Researcher: The target is a SapC family protein from Sulfurimonadaceae, possibly just one domain of it.

Target sequence: MYQNVEPINSIAHLKCGIKEINSFAYAKELIHAPITVAEFYESCKDYPIVFAKDASESWSALALIGFKEKENLFIDDKGIWEKNRYIPAFIRRYPFIFVAQEGSEELTLAFDITCKEENCKTAERCFFDEDAKATPFLQGIMSFLTQFQNDAKATAEFIKQLDDWELLEARMANIVTPTGETFTLNGFYVINEEKLRHIGKKKKEEINAKNAIPLITAHLISLSNIQRFGNR

Starting minibinder: MEYEYDDDEFEMILIIMKEMGDGFLEFAKTKKDFKEFFEFIREEFRKYRDDRRPDPEFFIEEFREFFRRKRRR

Here is the predicted structure of the unmutated complex.
């Protein structure tokens, strides 16, 4: 997805911005995308929402967007995202990203320089104004990425709570195409409905206190989308 | 909105979601729609006592009618 990422600064990039991006070809090989709890309600109509651990044992929520290796089901051969589908924020943040400095916990705004426009002419996509101050565009990117990062943390905490409530189970999904070809999706977790139905009173009170039912609901109804993957 | 649910409300939510499957997504697509769904369930349960509570299919039809009216207005 990202090819060559460099930190943004007012000296090196004073007159820079980004090129117009009118294609999602950069996400063409993704078969899942991280999503946050803020995205569950928009996502659940379009994608299966599942849970997984990363290499650091941190939980994340994933929208499943493909079942064949390196084939995004929702991007056509022209790089256009399927109409009337929610596009995950993880996809929409491109070309921007936060990066860590070596030996520091501090995060720096960076971008894929393959999208850099020298001598930016369209104020809507320029990084800095004449006074070397961040434009409303760049400020909006900072705000978007900060919110996305906060929501990702909240998402990990939500899923950890589901795990602490002992509601998660490992699941596999089998996809059968119209031609009879089969594919298996694995390495993810879902909420076990039977455990949820029989959850003890104390845990149920905690679920209600944390306002978790809407998110659990969105996750559970999203799983119906798996059945439709084979028909694409 | 706070989503505090008693045992019967909790179970009915799960039953409606399971019974409707894909059909639920025709009506509850946004955060606001989910909020209205939960408010609807709570109000409907207050109308009935345990020994006279209708089958889940009744609540499913009431839910469909409620959201169908909302989308027209």
């Amino acid at each position: 997805m990202y090819q060559n990422v460099e930190p943004i600064n007012s000296i090196a990039h004073l007159k820079c911005g980004i090129k117009e991006i009118n294609s999602f070809a950069y996400a063409k090989e993704l078969i899942h995308a991280p999503i946050t709890v803020a995205e569950f309600y928009e996502s659940c109509k379009d994608y299966p929402i599942v849970f997984a651990k990363d290499a650091s044992e941190s939980w994340s929520a994933l929208a499943l967007i493909g079942f064949k290796e390196k084939e995004n089901l929702f991007i056509d051969d022209k790089g256009i995202w399927e109409k009337n589908r929610y596009i995950p924020a993880f996809i929409r943040r491109y070309p921007f990203i936060f990066v860590a400095q070596e030996g520091s916990e501090e995060l720096t705004l960076a971008f894929d320089i393959t999208c850099k426009e020298e001598n930016c002419k369209t104020a809507e996509r320029c990084f800095f104004d004449e006074d070397a101050k961040a434009t409303p565009f760049l400020q909006g990117i900072m705000s978007f990425l900060t919110q996305f990062q906060n929501d990702a943390k909240a998402t990990a905490e939500f899923i950890k709570q589901l795990d602490d409530w002992e509601l998660l189970e490992a699941r596999m999904a089998n996809i059968v195409t119209p031609t009879g070809e089969t594919f298996t999706l694995n390495g993810f977790y879902v909420i076990n409905e039977e455990k949820l139905r029989h959850i003890g009173k104390k845990k149920k009170e905690e679920i209600n206190a944390k306002n978790a039912i809407p998110l659990i609901t969105a996750h559970l109804i999203s799983l119906s989308n798996i059945q439709r993957f084979g028909n694409r | 909105m706070e989503y505090e649910y008693d045992d019967d409300e909790f179970e009915m939510i799960l039953i409606i979601m399971k019974e409707m499957g894909d059909g639920f997504l025709e009506f509850a697509k946004t955060k606001k729609d989910f909020k209205e769904f939960f408010e609807f369930i709570r109000e409907e349960f207050r109308k009935y006592r345990d020994d006279r509570r209708p089958d889940p299919e009744f609540f499913i039809e009431e839910f469909r009618e409620f959201f169908r009216r909302k989308r027209r207005r």

Modeller: None of these binders has been made or tested, so every structure and binding effect is a prediction.

Researcher: What happens in the first trial, with binder mutations D22P and F38M?

Modeller: They are predicted to destabilize the complex. D22 forms a hydrogen bond with target S224 and a salt bridge with R228, and proline can do neither. F38 rests on target I213, P214 and T217. The variant has no reliable placement, so its contacts are unknown.

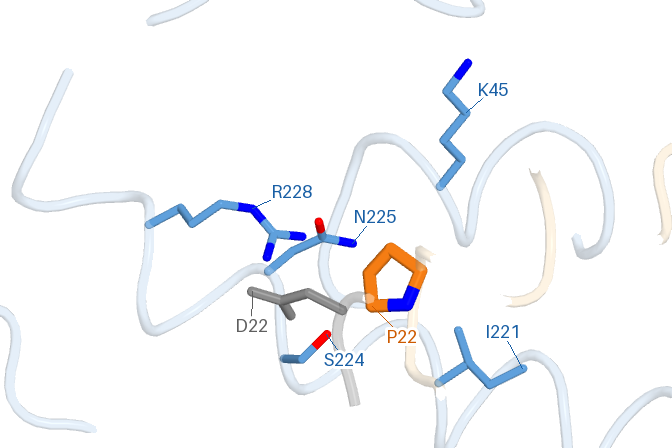
D22P near target S224 and R228, with the old side chain gray, the new one orange and target residues blue. Only one of the repeated predictions is pictured each time, with dashes for its possible hydrogen bonds; the text counts only contacts that most of the models share.

Researcher: Back on the starting design, what about K29G and K31F?

Modeller: This variant is less likely to bind, by the model. K29 lies against target K45, and K31 against Y41. Glycine removes one side chain, while phenylalanine replaces a flexible, charged one with a rigid ring. Either could matter.

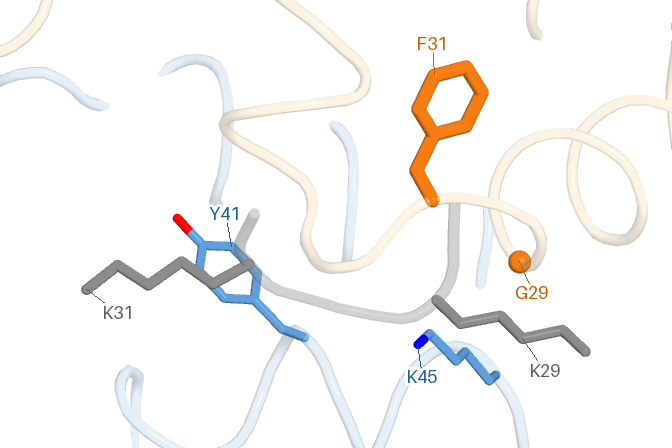
K29G and K31F with target Y41 and K45.

Researcher: And L25W with T30M?

Modeller: The pair is predicted to destabilize the complex. L25 fits against target C44, K45 and I221, where tryptophan may be too bulky. T30 only grazes Y41.

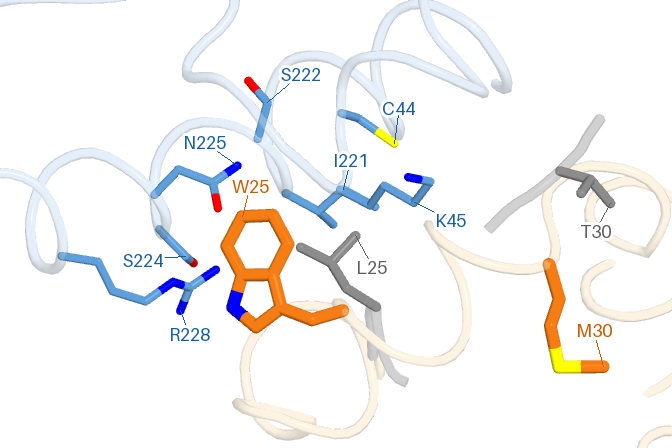
L25W and T30M overlaid on the earlier pose, near target C44, K45 and I221.

Researcher: What about D22G and F34V?

Modeller: Binding becomes less likely, by the model. Glycine gives up D22's polar contacts. F34, in the binder's third helix, spans target Y41, C44, T217, A218 and I221, a surface valine is probably too small to cover.

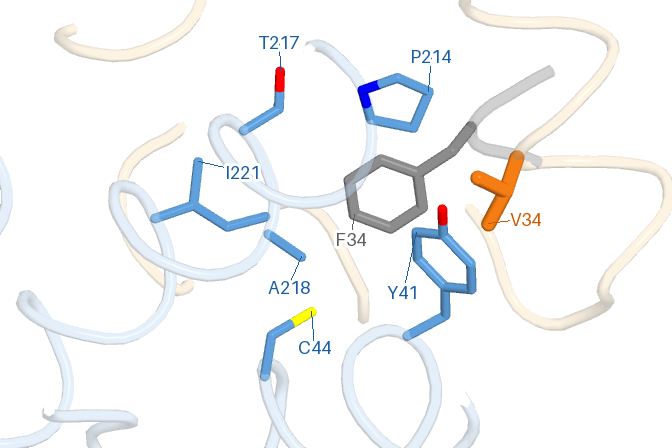
F34V overlaid on the earlier pose, with target Y41, C44, T217, A218 and I221.

Researcher: How do E2Y and K31L fare?

Modeller: They are predicted to destabilize the complex. E2 hardly reaches target N211, whereas K31 leans on Y41. Both hydrophobic replacements for K31 accompany a setback, though neither comes alone.

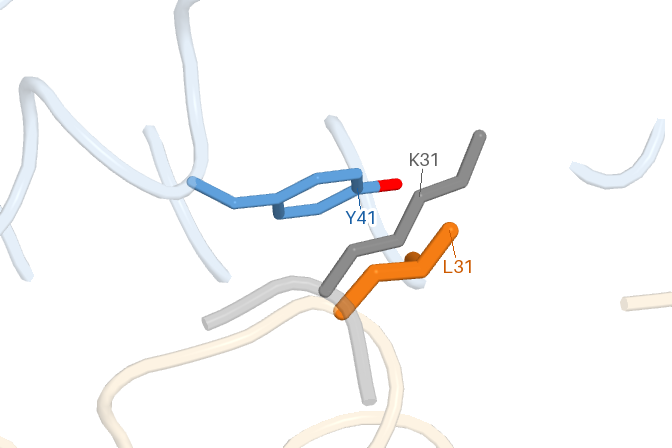
K31L beside target Y41.

Researcher: Suppose the trial is Y5V with K29Y?

Modeller: By the model, that binder is less likely to bind. Y5's backbone hydrogen-bonds to target N208, and the residue rests on I213. Valine could keep the bond but offers less packing surface. K29Y also puts a bulky ring near target K45.

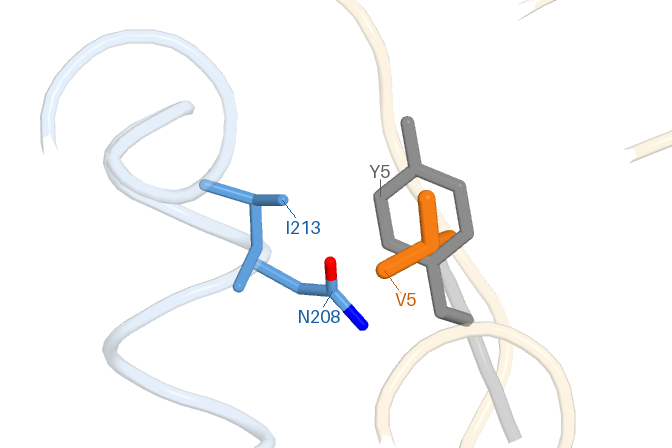
Y5V with target N208 and I213.

Researcher: What do M1F and E11K do?

Modeller: The prediction is a destabilized complex. M1 bonds to target N211 through its backbone, which needs no particular side chain. E11 sits at the edge of target R197, so reversing its charge may bring repulsion.

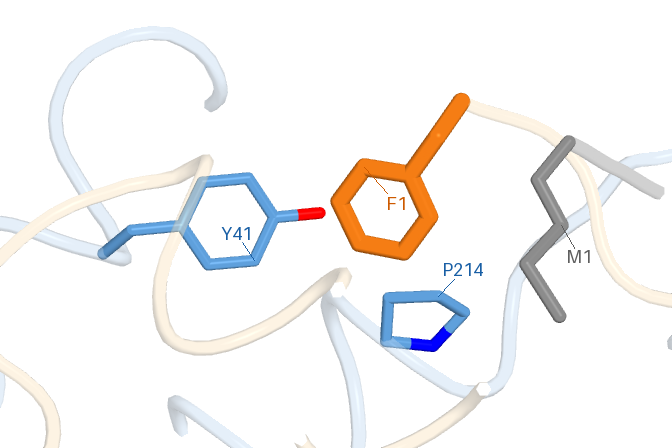
M1F with target Y41 and P214.

Researcher: And F10Y with T30W?

Modeller: These also make binding less likely, by the model. F10, in the first helix, nestles against target L196, K204 and I213. An added hydroxyl may suit that largely nonpolar site poorly, although the large tryptophan in the binder's loop could also be responsible.

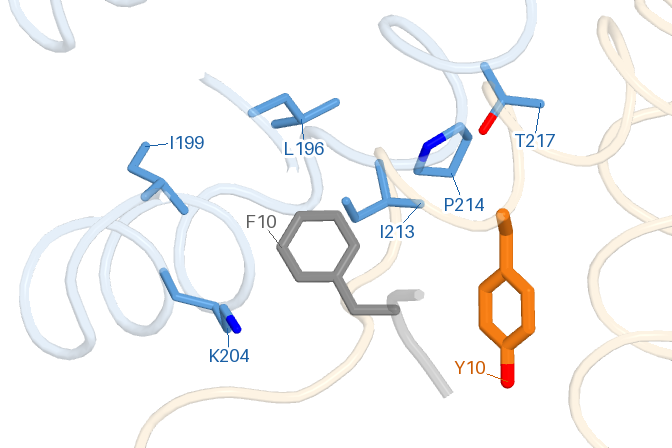
F10Y overlaid on the earlier pose, near target L196, K204 and I213.

Researcher: What about D22E and K29Q?

Modeller: Predicted stability is about unchanged, so the starting design stays. Glutamate retains the negative charge near target R228, and glutamine offers a long polar side chain near K45. Both are mild changes, but the pose is too uncertain to confirm those contacts.

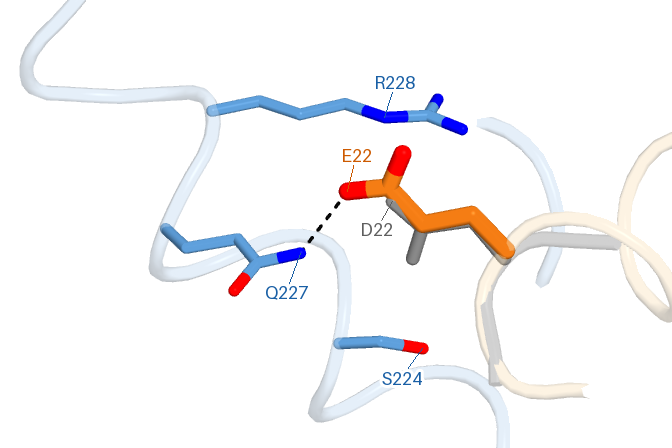
D22E with target S224, Q227 and R228.

Researcher: And K29Q with F10I?

Modeller: This pair is predicted to stabilize the complex, and becomes the best design so far. I10 keeps phenylalanine's partners, target L196, K204 and I213, and Q29 still meets K45. Isoleucine may fit more snugly, and glutamine removes a positive charge beside a lysine. However, binder Y3, L25 and F34 lose contact with target P214, K45 and I221, respectively, so the contacts alone don't explain the gain.

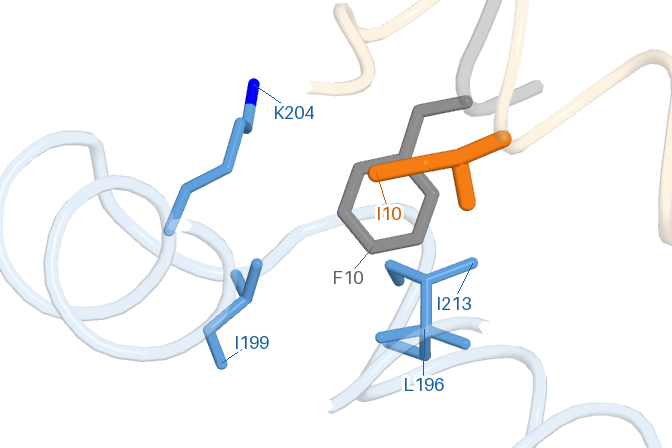
F10I among target L196, I199, K204 and I213.

Researcher: Building on that, what about I13Y and Q29Y?

Modeller: They are predicted to destabilize the complex greatly. I13 only brushes target I213 and T217, but tyrosine may crowd that space. Tyrosine at binder position 29, beside target K45, again features in a setback.

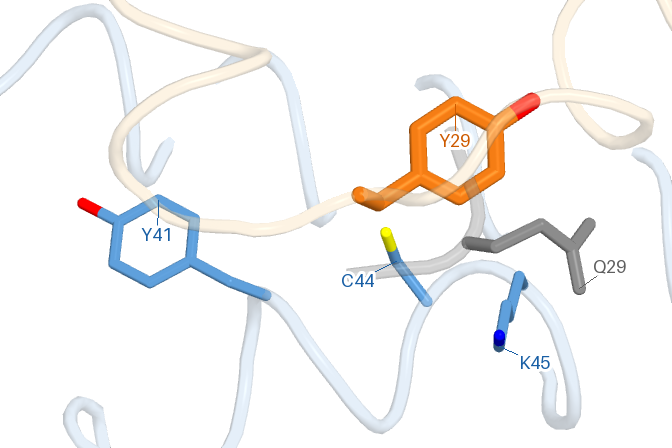
Q29Y near target Y41, C44 and K45.

Researcher: How about Y5M and L14V?

Modeller: Binding is far less likely, by the model. Methionine removes the ring at a position touching target I213. L14 lies against target E193, L196 and R197, which the shorter valine may struggle to reach; valine also favors helices less.

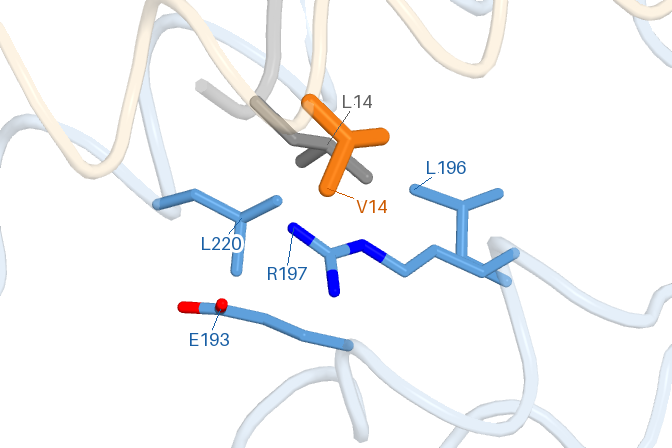
L14V with target E193, L196, R197 and L220.

Researcher: What comes of L25I and F38L?

Modeller: A destabilized complex is predicted. In the best design so far, L25 contacts target I221, while F38 covers P214 and T217. Both replacements remain hydrophobic, which suggests that shape matters at one or both sites.

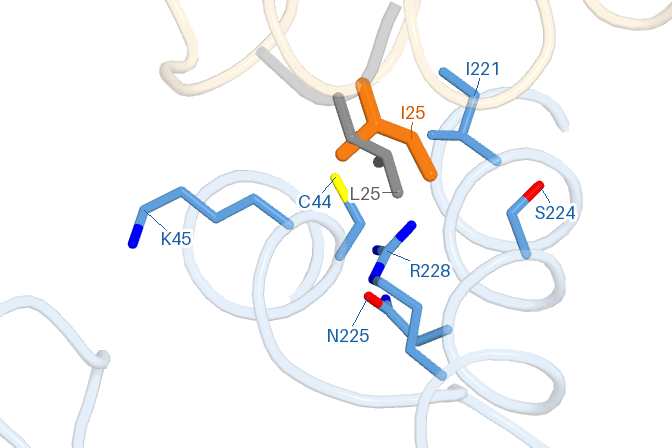
L25I near target K45, I221 and R228.

Researcher: And F24I with T30W?

Modeller: That variant is much less likely to bind, by the model. F24, in the second helix, presses on target I221, and isoleucine may leave a gap. T30, marginal to target Y41, has now been enlarged only in variants that do worse, so the cause is unclear.

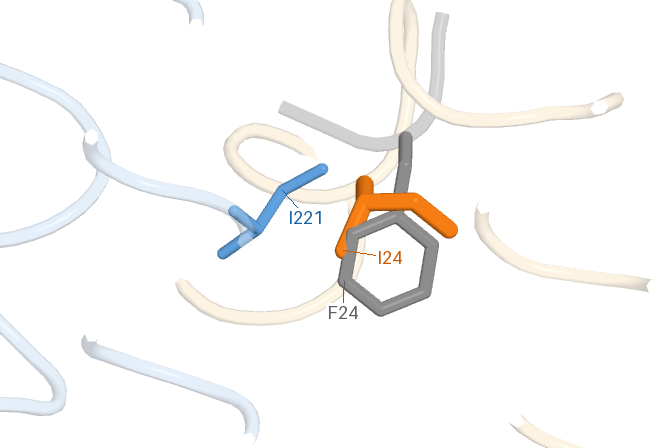
F24I overlaid on the earlier pose, beside target I221.

Researcher: What about E2N and A28L?

Modeller: They are predicted to stabilize the complex greatly, giving a new best design so far. Where E2 scarcely met target N211, N2 packs against it and hydrogen-bonds to the backbone of N208 and A209. Asparagine's amide can donate such bonds, unlike charged glutamate. A28 skims target K45, and L28 skims both K45 and Y41. Binder F34 also regains target I221. The new bonds are a plausible explanation, but leucine may contribute.

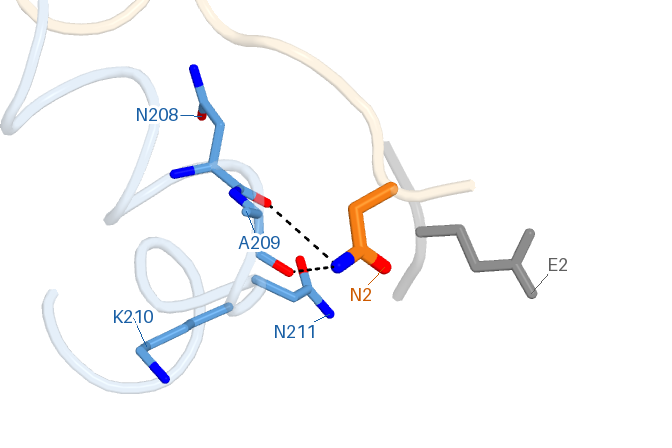
E2N with target N208, A209, K210 and N211.

Researcher: From there, how do K31Q and F38I fare?

Modeller: The model makes binding far less likely. K31 rests on target Y41, and F38 on P214 and T217. Glutamine is shorter than lysine and uncharged, while isoleucine lacks a flat ring. Every replacement at either position accompanies a setback, always with a second mutation.

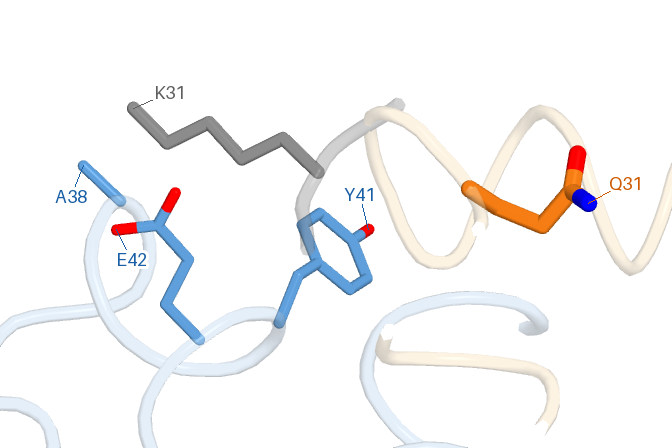
K31Q overlaid on the earlier pose, with target A38, Y41 and E42.

Researcher: And I13E with L25S?

Modeller: The complex is predicted to be strongly destabilized. Glutamate puts a charge near target I213 and T217, and serine removes most of the side chain that meets target K45 and I221. Both probably weaken hydrophobic packing.

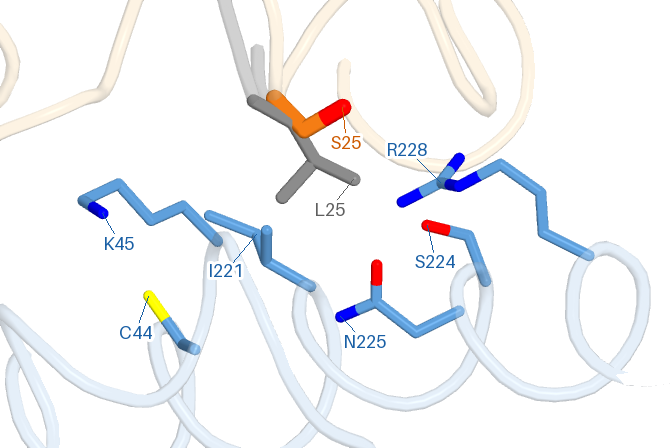
L25S near target C44, K45 and I221.

Researcher: What do M1S and M17I do?

Modeller: They make binding more likely, by the model, and are kept. Neither M1 nor S1 holds a steady contact here. I17 meets the same target residues as methionine, T217, L220 and I221, perhaps with less flexibility to lose on binding. Binder L25 gains target R228 and K31 gains E42, while D22 loses its salt bridge to R228. Neither mutation can take sole credit.

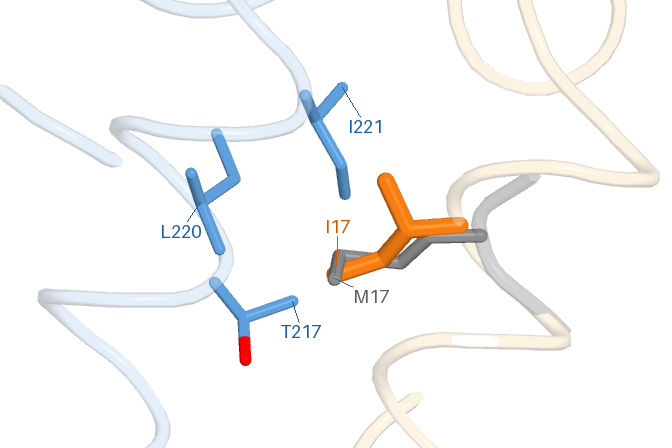
M17I with target T217, L220 and I221.

Researcher: Which design is best overall?

Modeller: That last one, carrying M1S, E2N, F10I, M17I, A28L and K29Q. By the model, it is far more likely to bind than the starting design, and its interface is confidently predicted.

Final sequence: SNYEYDDDEIEMILIIIKEMGDGFLEFLQTKKDFKEFFEFIREEFRKYRDDRRPDPEFFIEEFREFFRRKRRR

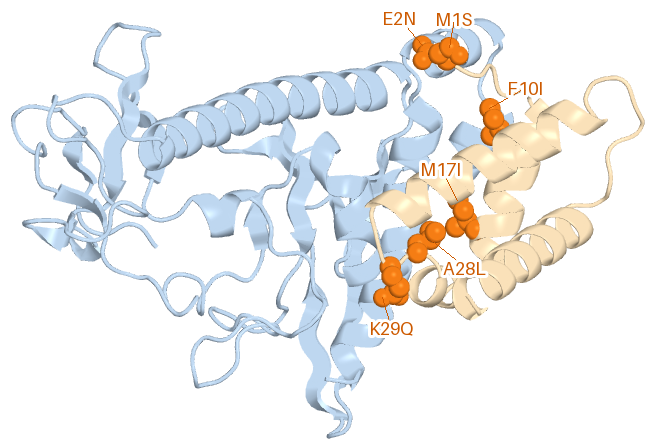
The final complex, with the target pale blue, the binder pale orange and side chains changed from the start as orange spheres.

Researcher: So what does this target want from a binder?

Modeller: The predictions favor hydrophobic coverage of the target helix running from I213 to I221, and of its neighbors. On the binder, that means aliphatic I10 and L14 around target L196, I17 against T217, L220 and I221, and L25 against K45 and R228. It also means aromatic rings: Y5 on target I213, F24 on I221, F34 across Y41, C44 and A218, and F38 on P214 and T217.

Around that core, they favor binder N2 bonding to the backbone of target A209, and Y5's backbone bonding to N208. Acidic D7 and E11 pair with target K204 and R197, and the long K31 reaches Y41 and E42. Binder D22's salt bridge appears dispensable.

Since all mutations come in pairs, the cautions are tentative. The predictions argue against removing those rings, shortening L14, replacing L25 or K31, making position 11 positive, putting tyrosine or glutamate at 13, and placing bulky aromatics at 29 or 30.